A glutamine on one helix of the DinB-like domain-containing protein from Adhaeribacter meets a nanobody in two ways: it hydrogen-bonds to the binder's backbone and lies against its nonpolar side chains. Every structure and binding outcome here is inferred by computation, and none has been measured.

Target sequence: MLTKNQTGTYPAYFENYVAQLPDTDVFEVLAQQPQQLRALLHQVTEENAEKGYAPGKWSIKEVLGHLTDSDRIFAYRCLCISRHETQSLPGFDENTYVQYGDFNRRSLNDLISEFELARQSHLALFSSLNQEMLDQIGLANNKSVTAKALILITAGHTLHHLNILKDRYLNHLWTA

Starting nanobody, numbered sequentially along its chain: EVQLVESGGGLVQAGGSLRLSCVASGITVEDSTLAWYRQPPGNERDWVATIMLLFPVYADSVKGRFTVSRDNAKNTLYLQMNSLEPEDTATYYCWDYLNQIWGQGTLVTVSS

A model of the two together, with the target as the first chain:
Amino acid sequence: MLTKNQTGTYPAYFENYVAQLPDTDVFEVLAQQPQQLRALLHQVTEENAEKGYAPGKWSIKEVLGHLTDSDRIFAYRCLCISRHETQSLPGFDENTYVQYGDFNRRSLNDLISEFELARQSHLALFSSLNQEMLDQIGLANNKSVTAKALILITAGHTLHHLNILKDRYLNHLWTA
Amino acid sequence: EVQLVESGGGLVQAGGSLRLSCVASGITVEDSTLAWYRQPPGNERDWVATIMLLFPVYADSVKGRFTVSRDNAKNTLYLQMNSLEPEDTATYYCWDYLNQIWGQGTLVTVSS
């Protein structure tokens, strides 16, 4: 059982993601999130999925692309650290990744399905880690982070964006 | 109308095995993310396992002893429970994440 109270070390930037998690097994949270995302977006039209809620904001499709990119990067960091990688793993510029990801060209269902497949792959990795692997400390963007913290960060990051989608993009008019 | 109906509960000796069924209507089990939860007497509902499209995830307390599976022809979710312990005594529920629907539950009692 891995909960937000058993985090190890992570950069302060991620505190808001981890703090938002429910006080339950993070594997339960991770397993629910793909269906929560699909349920949230199932009535959104392709046209509305290509819009942000304000000028300069990502579209729904771009948020989805970012979720999948981040899920892969956090899983890669978790993989490397669990394997005792000693080099600092690179950071990434999420705006540049979204810019070049061209997510609006793809269908909403394709993007949701890719997230679902990626998360299942990452859950297989996370479920394979023994306690020694979970407790490994490594460097990402030159800051200390434990492998198990990246599992919590993955769940918290997705929760953060689920809430933004619900509260900013889909509030009132898009689910009616 | 989504409906989930659990069955297969009963009294079993410690170390024994039991298979629970959750028959679904109004959804397709093959395409659904579904879960098993259990509620021990006088306690809160605990997560047991979730079956996603390709990969099941288990609570640590049941890992290696319990297996979830689907029978798509019967539109049924199963929970195979092996090496049962008295601590597994609970009412077992299936759950559909998309529609947020619980079944009615089936009681499992594991005696020493």

That glutamine is the target's Gln120. The binder's CDR2 covers it, along with a largely nonpolar patch that includes target Ala31, Pro34, Leu123 and Ala124. Binder framework residues Tyr37 and Trp47 flank target Glu28, while CDR1 and CDR3 reach target Gln32, Gln35 and Ala39. Each mutant carries swaps in the binder and is compared with the reference, the best design so far.

Leu98Val is predicted to be a wash for binding. In CDR3, leucine rests on target Ala39, whereas the shorter valine only grazes target Gln35. The lost contact apparently contributes little, and the starting design remains the reference.

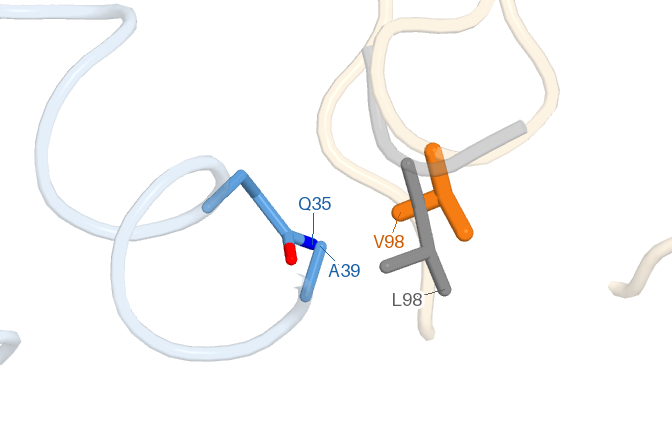
Leu98Val beside target Gln35 and Ala39, with the old side chain gray, the new one orange and target residues blue. In every panel, a dashed line is a polar contact in that particular model; some don't hold up in repeat predictions, and the text doesn't count them.

Introduced into the binder, Thr33Leu/Tyr97Val lowers predicted affinity and is set aside. Binder Thr33 hydrogen-bonds to target Gln35, and binder Tyr97 leans on target Gln32. Neither replacement offers these amides a polar partner, which may matter, but the mutant cannot be placed reliably.

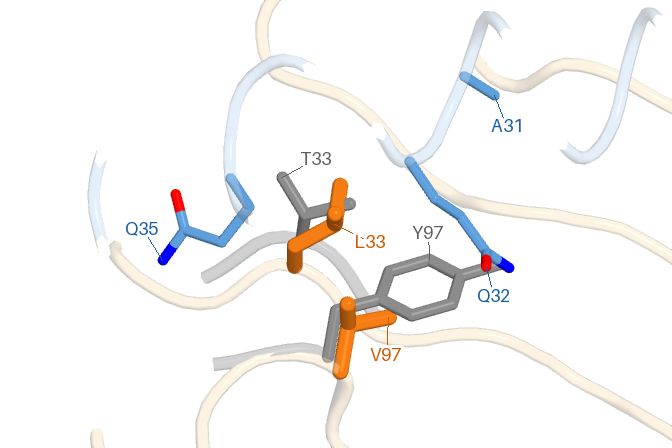
Thr33Leu/Tyr97Val with target Ala31, Gln32 and Gln35.

If Val57Tyr/Tyr97Thr goes ahead, the reference is expected to be outperformed. Binder position 57 exchanges target Phe27 for Ser127 while keeping Leu123, and binder Phe55 loses some contacts. The new threonine hydrogen-bonds to target Gln32 and also touches Gln35, plausibly suiting this polar stretch. Both swaps are carried forward, their separate contributions unresolved.

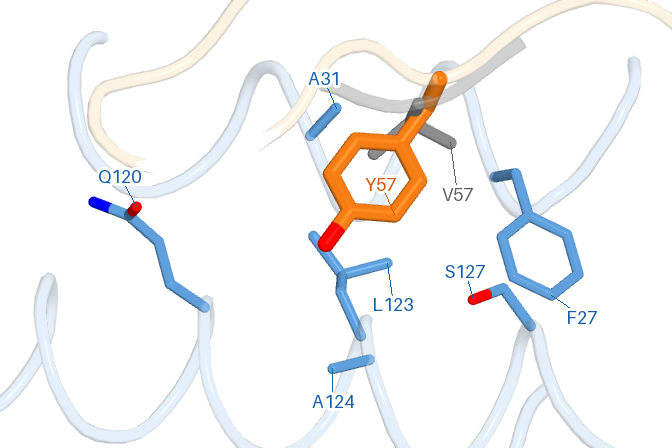
Val57Tyr near target Phe27, Leu123 and Ser127.

Leu53Pro/Leu98Tyr renders the binder more potent in modelled binding and becomes the reference. Proline, like the leucine before it, hardly meets the target, but it may stiffen CDR2, where binder Leu54 now settles against target Gln120. Tyrosine keeps leucine's contacts with target Arg38 and Ala39, and an aromatic ring can pair well with arginine. Either swap could be responsible.

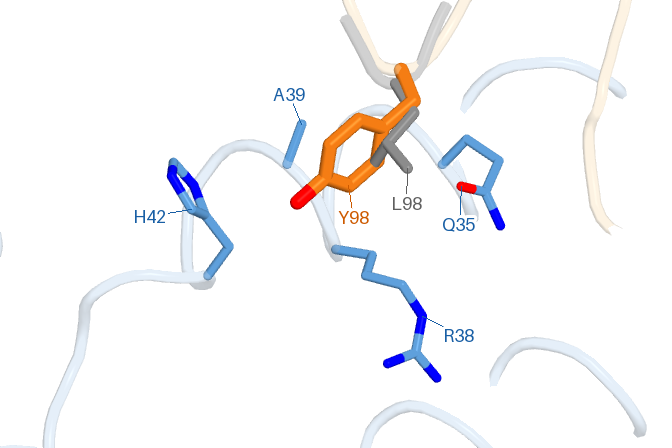
Leu98Tyr near target Arg38, Ala39 and His42.

Leu54Val/Tyr57Trp sharply weakens predicted binding and is dropped. In the reference, binder Leu54 holds target Gln120 through backbone and side chain, and binder Tyr57 lies on target Leu123 and Ser127. Branching near the backbone or a larger ring might disrupt this fit, though no dependable pose shows how.

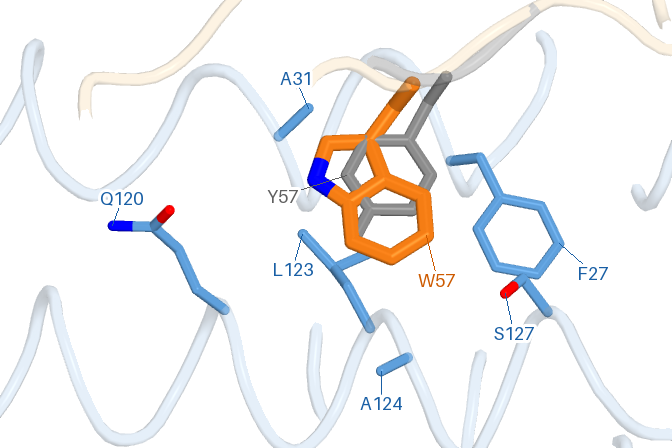
Tyr57Trp near target Phe27, Leu123 and Ser127.

The Thr97Asp/Tyr98Leu mutant is predicted to be far less able to bind, so the reference stands. Binder Thr97 sits against target Gln32 and Gln35, and binder Tyr98 against target Arg38 and Ala39, but the mutant's placement is uncertain. Since earlier designs accommodate leucine, suspicion falls on aspartate, whose charge is costly to bury.

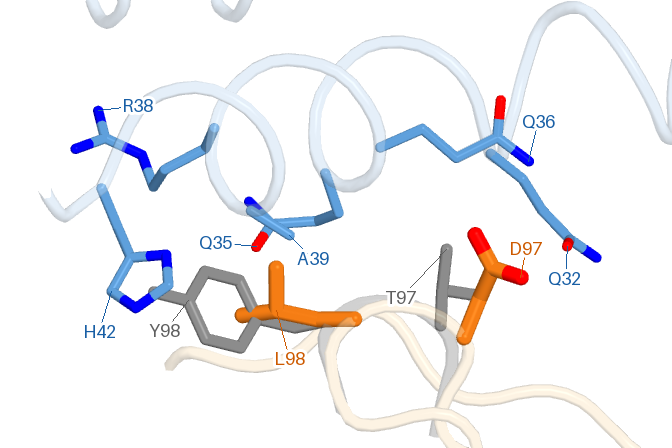
Thr97Asp/Tyr98Leu laid onto the earlier design's pose, by target Gln32, Gln35, Arg38 and Ala39.

Thr33His brings a large computed impairment and is rejected. The compact CDR1 threonine fits against target Gln35, whereas histidine yields no convincing complex. Together with the earlier leucine mutant, this suggests limited room here.

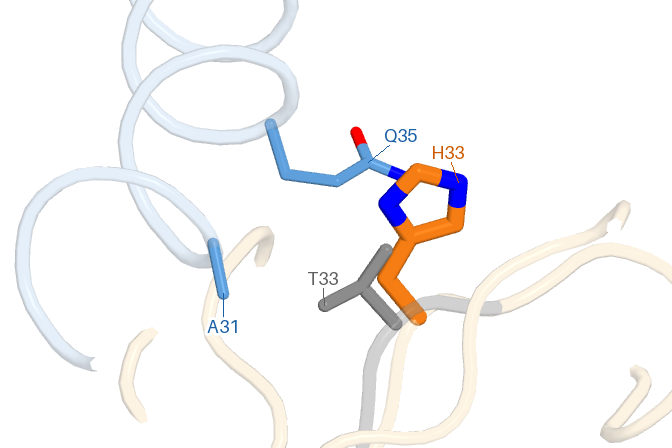
Thr33His with target Ala31 and Gln35.

Introduced into the binder, Met52Ser/Thr97Tyr severely compromises predicted affinity and is discarded. Binder Met52 spans target Ala31, Gln120 and Leu123, a reach that serine lacks, while the second swap returns a bulky ring beside target Gln32 and Gln35. No trustworthy pose emerges. The starting design tolerates that tyrosine, making the missing methionine the likelier cause.

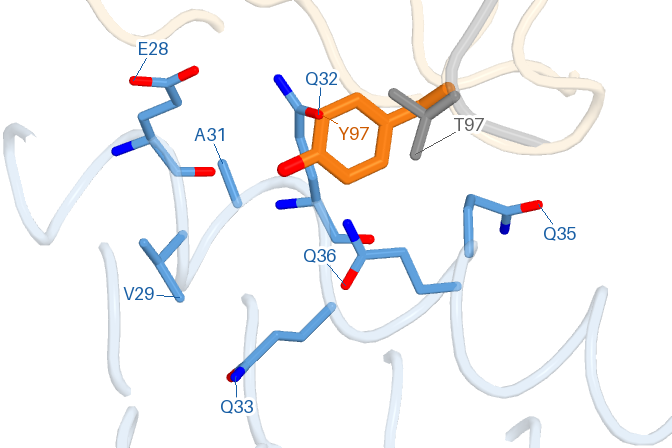
Thr97Tyr laid onto the earlier design's pose, near target Gln32, Gln35 and Gln36.

If Leu54Met goes ahead, the reference is expected to remain the better binder. Methionine preserves both the backbone hydrogen bond and the packing with target Gln120, and binder Tyr98 even gains target His42. The contacts do not explain the decline, and leucine stays.

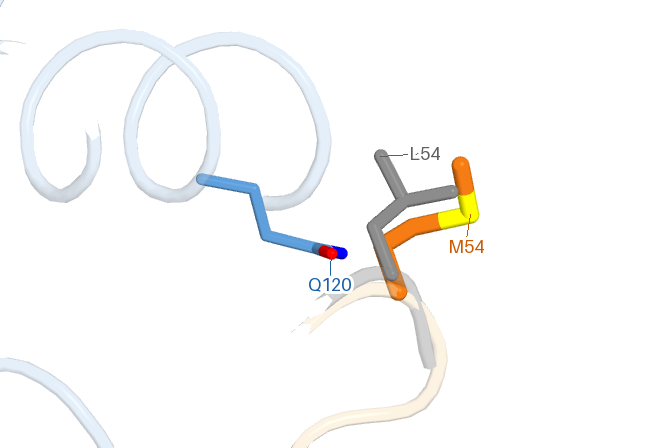
Leu54Met beside target Gln120.

Thr50Asn/Thr97Asn renders the binder much less potent in modelled binding and is not kept. Binder Thr50 touches target Ala31 and hydrogen-bonds to Gln32, while binder Thr97 meets target Gln32 and Gln35. The mutant finds no reliable orientation, suggesting that polarity cannot substitute for threonine's shape at one or both positions.

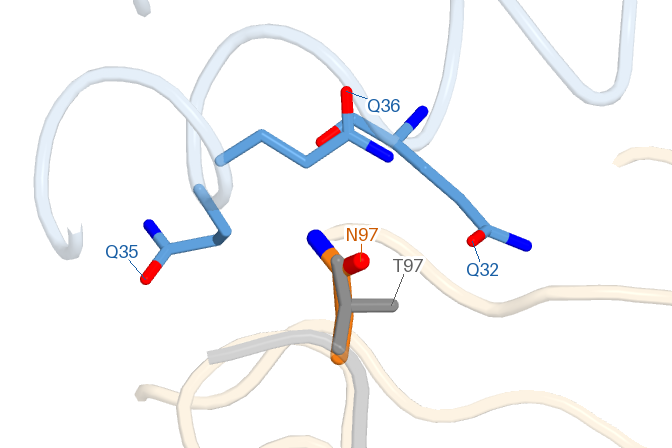
Thr97Asn laid onto the earlier design's pose, near target Gln32, Gln35 and Gln36.

Tyr57Val strengthens predicted binding and is carried forward. Tyrosine presses on target Leu123 and Ser127, whereas valine merely brushes that patch, and binder Phe55 now lies across target Leu123, Ala124 and Ser127. The two rings probably compete for one surface. This reversal also suggests that Tyr97Thr drives the earlier paired gain.

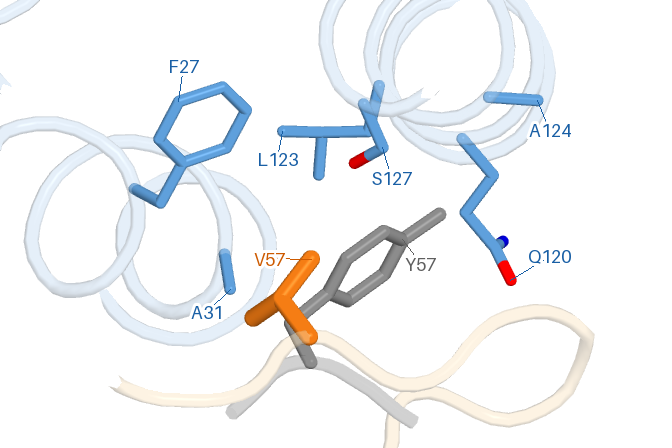
Tyr57Val near target Phe27, Leu123, Ala124 and Ser127.

The Gln100Glu mutant is predicted to be better able to bind and becomes the reference. Neither side chain at this CDR3 position touches the target consistently, so contacts offer no explanation. A longer-range effect of the added negative charge is one possibility.

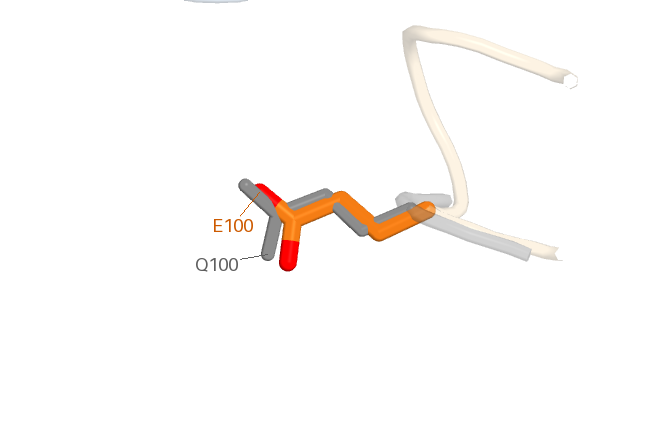
Gln100Glu, with no target residue close enough to be drawn.

Phe55Leu makes little difference to computed binding, and phenylalanine is retained. Leucine keeps target Leu123 and Ala124 and trades Ser127 for Gln120. A sizeable nonpolar side chain seems sufficient here, aromatic or not.

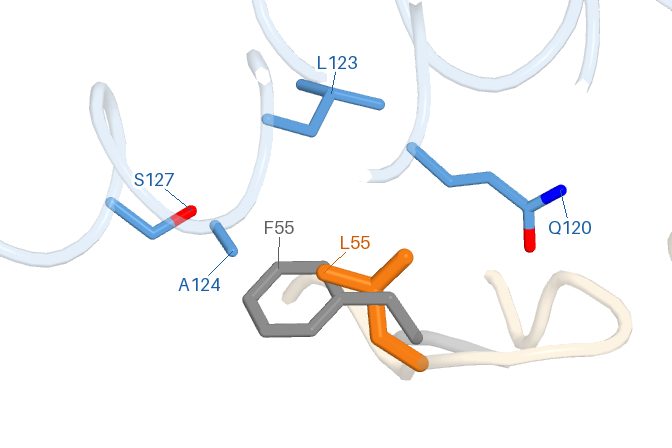
Phe55Leu with target Gln120, Leu123, Ala124 and Ser127.

Introduced alone, Met52Thr gives a much lower predicted affinity and is rejected. Methionine bridges target Ala31, Pro34, Gln120 and Leu123, but threonine reaches only Gln120, and binder Phe55 loses target Ser127. New hydrogen bonds, from binder Thr52 to target Gln120 and binder Thr50 to target Gln32, apparently cannot repay the lost nonpolar packing.

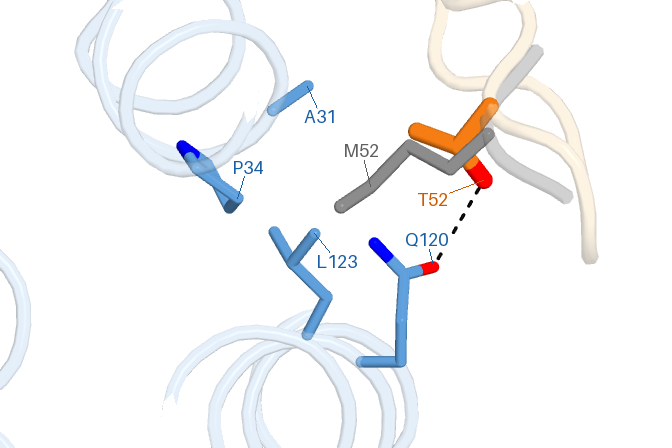
Met52Thr with target Ala31, Pro34, Gln120 and Leu123.

If Thr97Trp/Tyr98Trp goes ahead, the reference is expected to be by far the better binder, so it stays. The tryptophans keep the old partners and add target Gln36 and His42, while binder Thr33 gains a hydrogen bond to target Gln35. These contacts leave the loss unexplained, although large rings may be awkward to seat on so polar a surface.

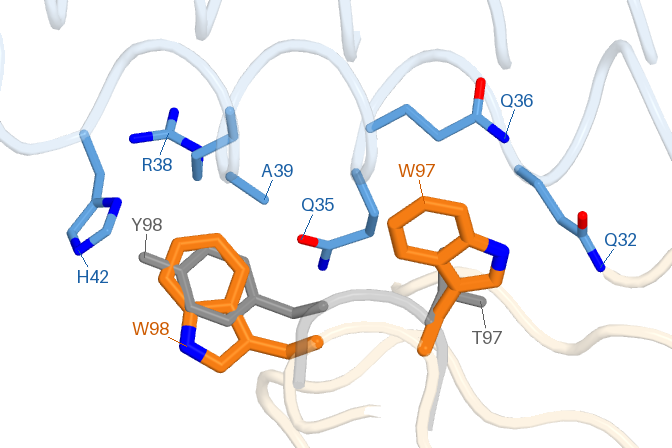
Thr97Trp/Tyr98Trp near target Gln32, Gln35, Gln36, Arg38 and His42.

Val57Ala renders the binder less potent in modelled binding and is set aside. Valine skims target Phe27, Ala31, Leu123 and Ser127, while alanine skims only Ala31, and binder Phe55 loses target Ser127. Despite its light contacts, valine may fill space that supports the neighbouring ring.

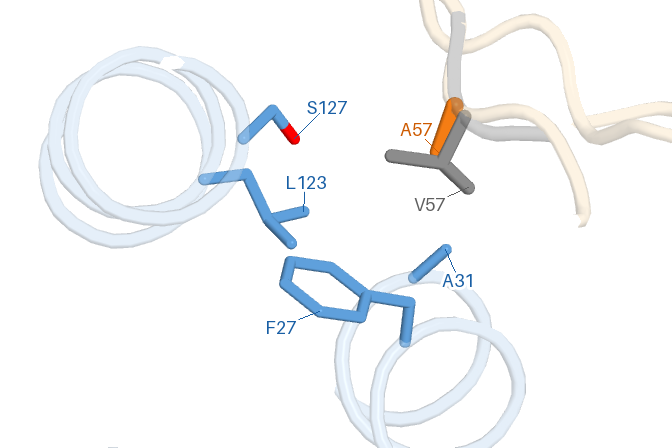
Val57Ala with target Phe27, Ala31, Leu123 and Ser127.

Met52Tyr/Phe55Leu greatly weakens predicted binding and is dropped. The original pair covers the patch around target Leu123, whereas the mutant has no credible bound arrangement. Because Phe55Leu alone is tolerated, the likelier problem is a rigid tyrosine where flexible methionine fits.

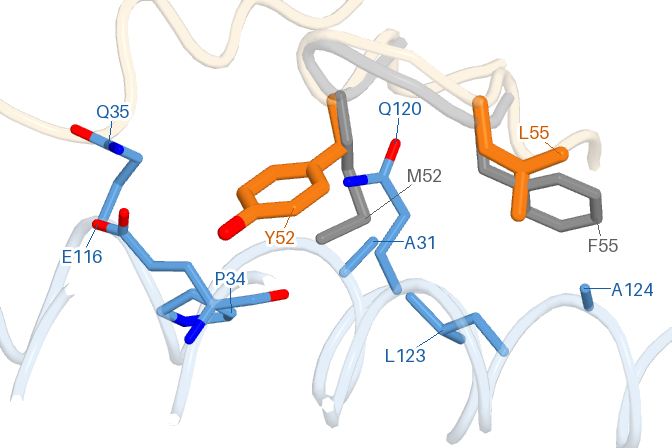
Met52Tyr/Phe55Leu near target Ala31, Pro34, Gln120, Leu123 and Ala124.

The best design overall carries Leu53Pro/Tyr97Thr/Leu98Tyr/Gln100Glu. It is predicted to bind far better than the starting nanobody, through a confidently modelled interface.

Final sequence: EVQLVESGGGLVQAGGSLRLSCVASGITVEDSTLAWYRQPPGNERDWVATIMPLFPVYADSVKGRFTVSRDNAKNTLYLQMNSLEPEDTATYYCWDTYNEIWGQGTLVTVSS

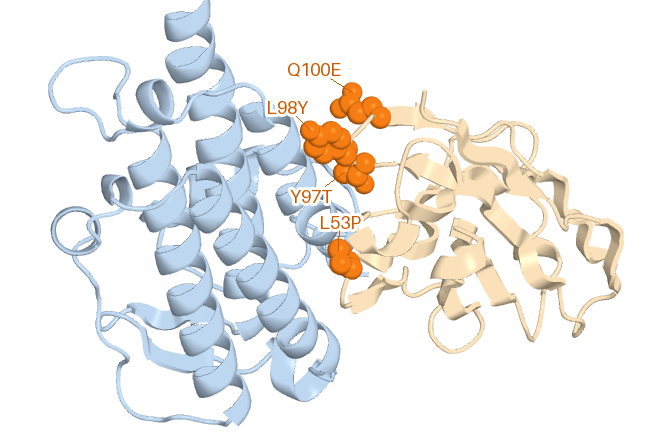
The final complex, with the target pale blue, the binder pale orange and side chains that differ from the start as orange spheres.

The predictions favor a nonpolar CDR2 over target Ala31, Pro34, Gln120 and Leu123. On the binder, that means long, flexible Met52, Leu54 with its backbone bonded to target Gln120, phenylalanine or leucine at 55, and a medium-sized valine at 57. Binder Tyr37, Trp47 and Asp60 supply framework contacts whose importance is untested.

Along the target's polar stretch, the predictions favor compact threonines at binder positions 33 and 97, facing target Gln35, with binder Thr50 retained nearby. They also favor binder Tyr98 over target Arg38 and Ala39, in company with binder Pro53, and glutamate at binder position 100. Swaps to avoid are those that replace the binder's Met52 with a short or aromatic residue, enlarge its interface threonines, or crowd or hollow out its position 57. Extra contacts alone do not ensure better predicted binding.